# Minibinder variants against an Rv0428c-like SH3 domain protein

The target is the histone acetyltransferase Rv0428c-like SH3 domain-containing protein.

Target sequence: MRLPEPGRRVVVRYLLPTGQATDALGELLSADAETVVVDGKRGIERIAVADIIAAKEVPPPPAPRRRRSGSGAPPAAG

Starting minibinder: GSLNAEAIIYKEDEDTIYMIAEVDGEFYDIVIFKSPAGLPPKHRDDDGIILYSIFDAKTRILTLWDEKGNTKDLRLQ

This is the structural model for those sequences.
């Protein structure tokens, strides 16, 4: 498992108590031998290192542009 | 029902798919490890709406749904 410095964006796949996996995406706040803390859209997730399957730094998402739908689409659609 | 959604893959490496979805004018950043075990990740916007996603790496279909049962299947490149 290789995590970047705190402040970088990460995705962490970890096991839930049910044995199923899920992913956390967000800013890495801290990481030590026991706990990784990720600040995602739903708030702060504290993840036990023992439960982590995979983790890596990820790039920021592309900046949103005007939608790439056809140029004739009315602004009121959707 | 059906979601008003579209999505693209903006990056893909050996073990990870990076996607942007637009659902009803809101953008969701979806980053998923390709190993498909476990629960679908949850995504929440500022209004507290939860969006679920699952990606099938074999068929390359991204399935999105919300808490109301509205769904959308998107075949990505």
């Amino acid at each position: 498992m290789r995590l970047p410095e705190p402040g970088r964006r990460v995705v962490v796949r970890y096991l839930l108590p049910t044995g199923q996996a899920t992913d956390a995406l967000g800013e890495l706040l801290s990481a030590d031998a026991e706990t990784v803390v990720v600040d995602g859209k739903r708030g702060i997730e504290r993840i036990a290192v023992a439960d982590i399957i995979a983790a890596k730094e990820v790039p920021p998402p592309p900046a949103p542009r005007r939608r790439r739908s056809g140029s004739g689409a009315p602004p009121a659609a959707g | 029902g059906s979601l008003n959604a579209e999505a693209i893959i903006y990056k893909e490496d050996e073990d990870t798919i990076y996607m942007i979805a637009e659902v009803d004018g809101e953008f969701y950043d979806i980053v998923i490890f390709k190993s498909p075990a476990g629960l679908p990740p949850k995504h929440r916007d500022d209004d507290g709406i939860i969006l679920y996603s699952i990606f099938d790496a074999k068929t390359r279909i991204l399935t999105l749904w919300d808490e109301k049962g509205n769904t959308k299947d998107l075949r990505l490149q």

All structures and outcomes here come from comparing computer predictions of the interface, and none has been measured.

1. T16Y and I32K together are a predicted setback. In the parent, the best design so far, the binder's Thr16 on strand 2 hydrogen bonds to target Lys56, while Ile32 on strand 3 grazes target Arg13 and Asp23. The variant cannot be placed confidently on the target. A bulky tyrosine might disrupt the hydrogen bond, or lysine might be repelled by Arg13, but neither mutation can be singled out.

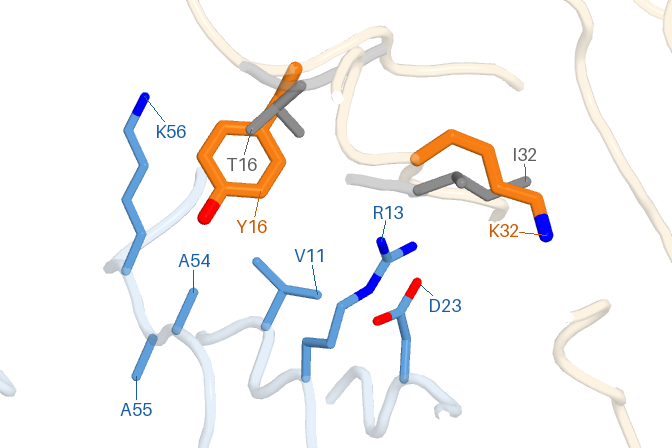
T16Y and I32K near target Arg13, Asp23 and Lys56, with old side chains in gray, new ones in orange and target residues in blue. The close-ups each come from a single predicted structure, whose polar contacts are dashed; the discussion ignores those that don't recur across predictions.

2. D29E with P36L is predicted to bind far more tightly than the parent. On binder strand 3, Glu29 keeps the aspartate's salt bridge to target Arg9 and its contact with Pro61, and the longer side chain also reaches target Leu25. In the following loop, Pro36 only brushes target Arg13, whereas Leu36 settles against target Ile53. Backbone hydrogen bonds appear from binder Val31 to target Arg13 and from binder Pro40 to target Gln20, though some nearby packing is lost. Better hydrophobic contact plausibly contributes, but the credit belongs to the pair. This variant becomes the parent.

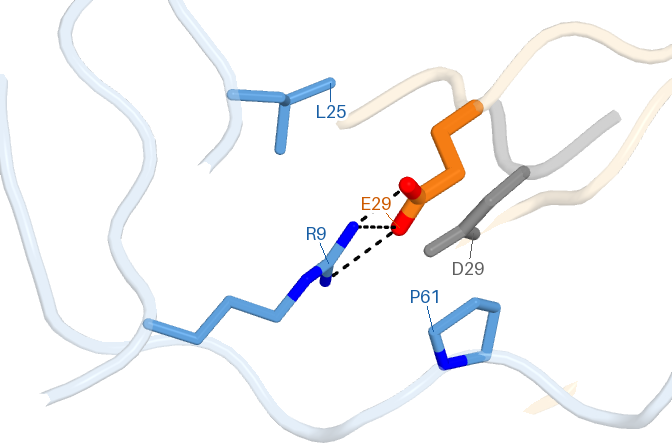
D29E beside target Arg9, Leu25 and Pro61.

3. F27E reduces predicted engagement with the target. The binder's Phe27, on strand 3, rests against target Pro64. Glutamate trades that contact for a backbone hydrogen bond with target Lys41, while target Lys56 loses its salt bridge to binder Asp15 and its packing with binder Thr16. Aromatic rings pair well with proline, and the new polar contact seems a poor substitute.

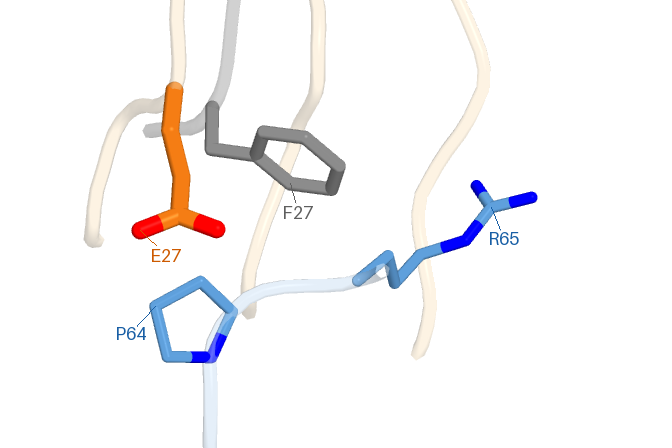
F27E with target Pro64 and Arg65.

4. Once H43K is introduced, the design is expected to bind more weakly. His43 on binder strand 4 makes only glancing contact with target Asp23, and the lysine is just as loosely associated with target Arg42. The bond between binder Pro40 and target Gln20 disappears. Extra positive charge near an arginine may be unwelcome, although such slight contacts leave the cause uncertain.

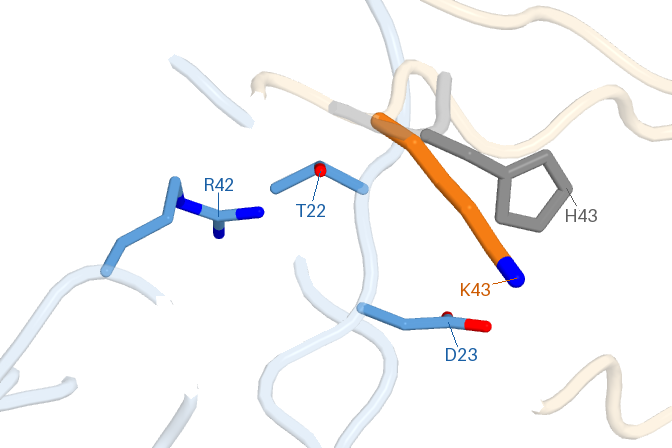
H43K near target Thr22, Asp23 and Arg42.

5. The computed affinity of the D46H variant is on par with the parent's. Both aspartate and histidine at this binder loop position skim target Lys41 and Arg42. The acid forms no salt bridge with either, which may be why its charge is dispensable. The parent keeps Asp46.

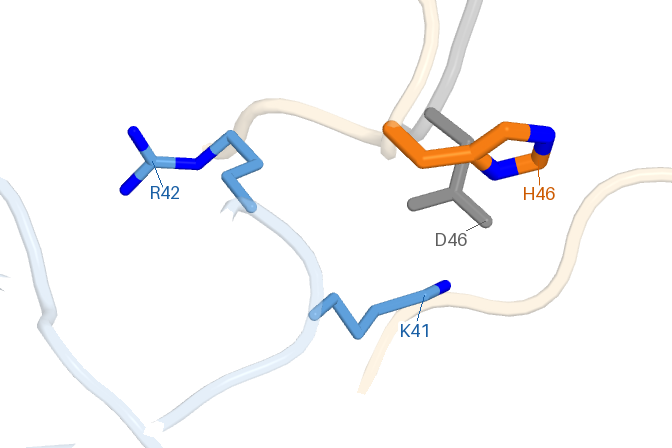
D46H alongside target Lys41 and Arg42.

6. With L36F, predicted binding suffers. Phenylalanine in the binder loop still meets target Ile53, and binder Lys42 gains contact with target Leu16. However, binder Thr16 no longer nestles against target Lys56, and binder Pro40 loses its bond to target Gln20. The larger, flatter ring may shift the binder, suggesting that shape matters here as well as hydrophobicity.

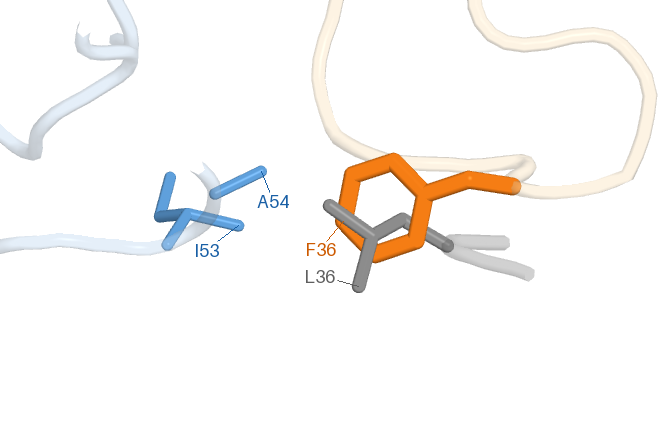
L36F next to target Ile53 and Ala54.

7. K11H plus I20R amounts to a step back in the prediction. On binder strand 1, His11 lies against target Pro59 just as lysine does. On strand 2, Ile20 sits at the fringe of target Pro61 and Pro62, while arginine extends to Pro64. Farther away, binder Phe33 loses contact with target Val11, and binder Pro40 and Lys42 let go of target Gln20. These losses may outweigh the new contact, and either mutation could be responsible.

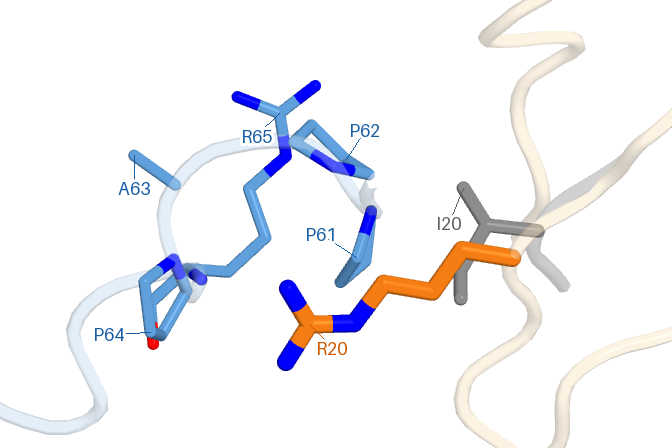
I20R beside the target stretch from Pro61 to Arg65.

8. L39T with D45E probably loosens binding, according to the model. The binder's loop residue Leu39 lightly touches target Leu15, Gly19 and Ala21, and threonine is similarly marginal near target Arg13 and Ala21. On strand 4, lengthening the acid at position 45 moves its faint contact from target Arg42 to Lys41. The bond from binder Pro40 to target Gln20 is lost again, but the contacts do not show which mutation is at fault.

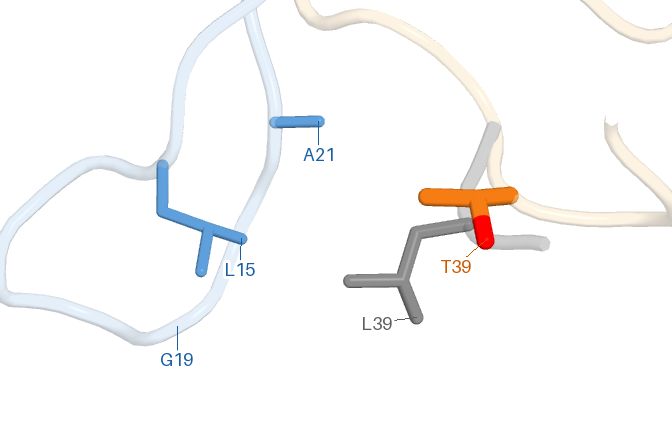
L39T with target Leu15, Gly19 and Ala21.

9. The combined effect of M19F and F27W is a large drop in predicted engagement. Position 19 on binder strand 2 has no lasting target contact with either side chain. Trp27 retains the phenylalanine's contact with target Pro64 and adds a backbone hydrogen bond to target Lys41, but interactions with target Lys56 and Gln20 are lost. The changes at Lys41 and Lys56 echo F27E, hinting at a similar displacement. Phe19 could also strain the binder's own fold, so tryptophan cannot take all the blame.

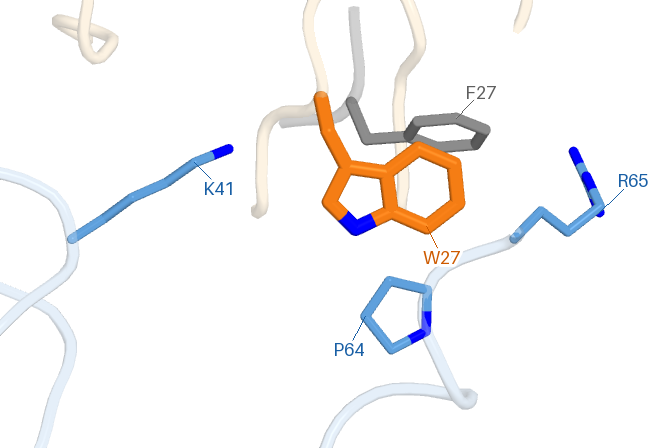
F27W near target Lys41, Pro64 and Arg65.

10. With Y10F and L39V in place, modelled binding is neither tighter nor weaker. Phe10 on binder strand 1 covers target Pro61 and Pro62 as tyrosine does, suggesting that the ring matters more than the hydroxyl. Binder Val39 remains peripheral like the leucine, just brushing target Ala21. Neither mutation is carried forward.

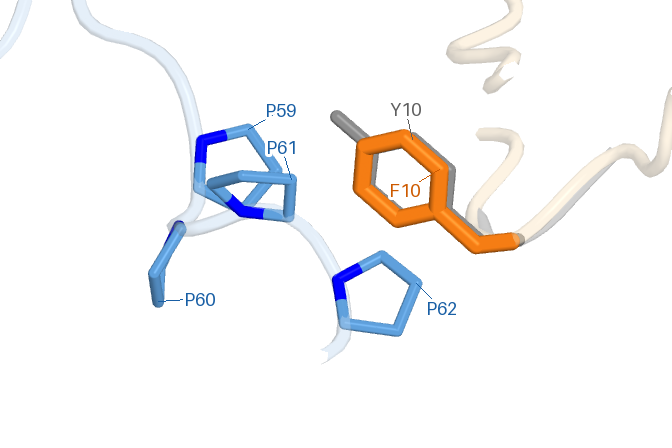
Y10F beside target Pro59, Pro60, Pro61 and Pro62.

11. In silico, the R44D variant's affinity roughly matches the parent's. Arg44 on binder strand 4 leans against target Arg42 despite their like charges. Aspartate removes that repulsion and keeps the backbone hydrogen bond to Arg42, while binder Asp45 gains a salt bridge with target Lys41. Yet the short side chain gives up the arginine's packing, and the effects may cancel. Arg44 stays.

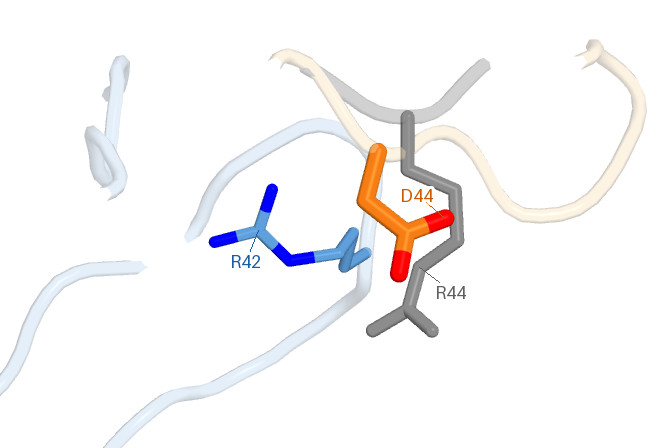
R44D and target Arg42.

12. As for E22N, predicted binding is essentially unaffected. Glu22 on binder strand 2 forms a salt bridge with target Arg67 in the starting design, but has no persistent partner in the current parent. Asparagine finds none either, so there seems little to gain or lose, and the parent is unchanged.

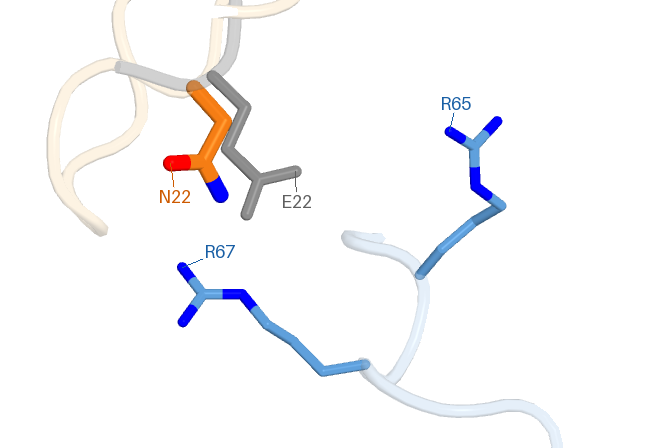
E22N with target Arg65 and Arg67.

13. L36R comes out as a predicted setback. The binder loop loses leucine's hold on target Ile53, and arginine finds no stable contact in its place. Binder Pro40 also loses its bond to target Gln20. Taken with L36F, this suggests that the patch suits a medium-sized aliphatic side chain better than a charged or aromatic one.

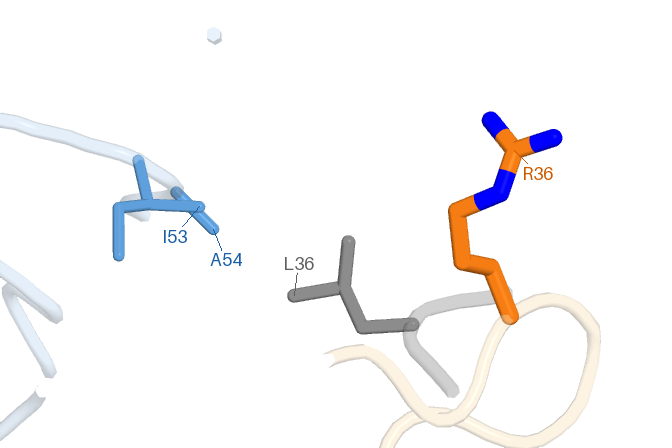
L36R near target Ile53 and Ala54.

14. D45N is modelled as probably tighter than the parent. On binder strand 4, both aspartate and its neutral counterpart asparagine hardly reach target Arg42, so the local contacts do not explain the gain. Along the same strand, binder Pro41 picks up contact with target Ala21, which could reflect a small adjustment in how the strand sits. The new parent carries D29E, P36L and D45N.

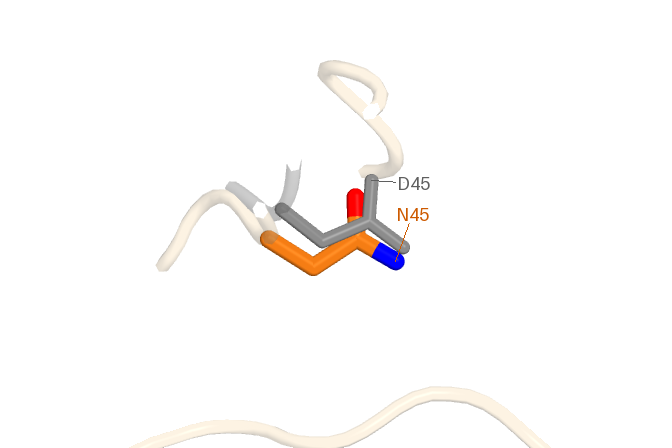
D45N, with no target residue close enough to be drawn.

15. P41V improves predicted target engagement. Valine on binder strand 4 fits against target Arg13 and Ala21 as proline does, but its neighbors rearrange. Binder Pro40 exchanges its bond to target Gln20 for a backbone-to-backbone hydrogen bond with target Ala21. Binder Lys42 moves from target Gln20 to Leu16, and binder Asp46 closes in on target Lys41. Valine favors extended strands, whereas proline restricts the backbone, so better strand pairing is a reasonable inference. This variant becomes the parent.

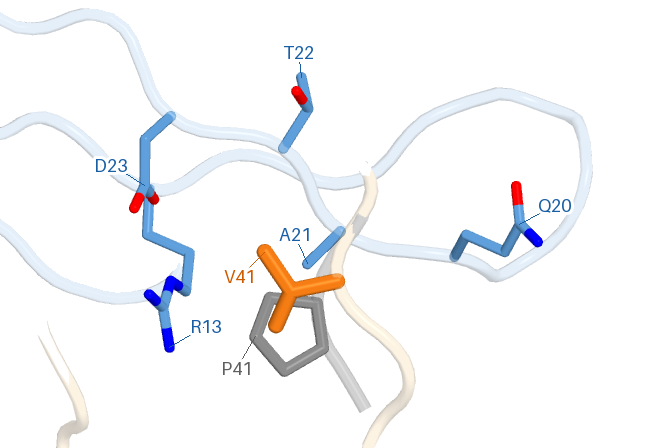
P41V among target Arg13, Gln20, Ala21, Thr22 and Asp23.

16. Once T16D and V41K are introduced, predicted binding becomes far weaker. On binder strand 2, Asp16 replaces threonine's hydrogen bond to target Lys56 with a salt bridge, but Lys56 loses its links to binder Asp13 and Tyr18. On strand 4, the binder's new Lys41 pairs with target Asp23, yet gives up valine's contact with target Ala21 and brings positive charge against target Arg13. Binder Lys42 also leaves target Leu16. Either mutation could do the damage, since each new salt bridge comes with the loss of existing interactions. Both are discarded.

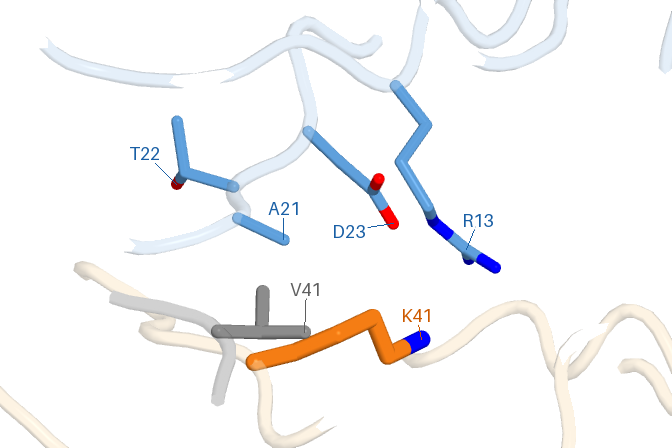
V41K beside target Arg13, Ala21, Thr22 and Asp23.

The best design overall is variant 15, which carries D29E, P36L, P41V and D45N. It ranks far above the starting design, and its interface is predicted with confidence.

Final sequence: GSLNAEAIIYKEDEDTIYMIAEVDGEFYEIVIFKSLAGLPVKHRNDDGIILYSIFDAKTRILTLWDEKGNTKDLRLQ

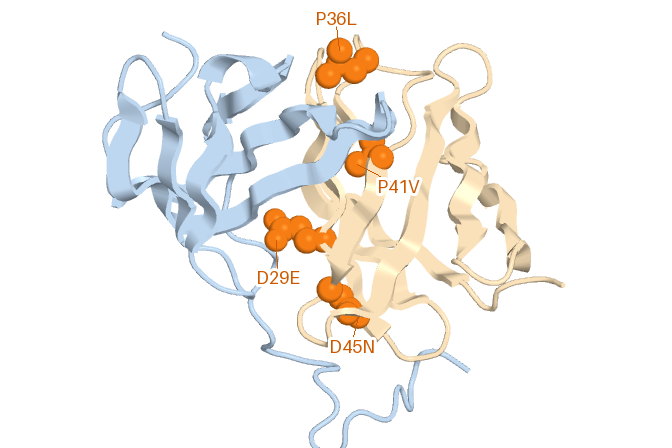
The whole final complex, with the target in pale blue, the binder in pale orange and the side chains that differ from the start as orange spheres.

The predictions favor a binder that covers the target's nonpolar patches with well-fitted side chains. On strand 3, binder Val31 and Phe33 meet target Val11, with Phe33 also reaching target Arg13, Ala54 and Lys56, though neither position is varied here. The binder's aromatic Tyr10 and Tyr18 lie along the target's proline-rich stretch, and phenylalanine appears acceptable at position 10. Leucine is the best residue tried at binder position 36, opposite target Ile53. Phe27 is also worth keeping, although it is not among the final contacts.

Among polar contacts, the favored design pairs binder Glu29 with target Arg9 and surrounds target Lys56 with binder Asp13, Thr16 and Tyr18. On strand 4, the predictions prefer valine at position 41, whose neighbors bond to the backbone of target Ala21, and asparagine over aspartate at 45. The swaps tried at binder positions 22, 44 and 46 make little difference.

The predictions argue against glutamate at binder position 27, phenylalanine or arginine at 36, and lysine at 43. Replacing Thr16, enlarging positions 19 and 27, or adding positive charge at 20, 32 or 41 also looks risky, though that evidence comes only from paired mutations. Against this target, they favor preserving packing and backbone pairing over adding a salt bridge at their expense.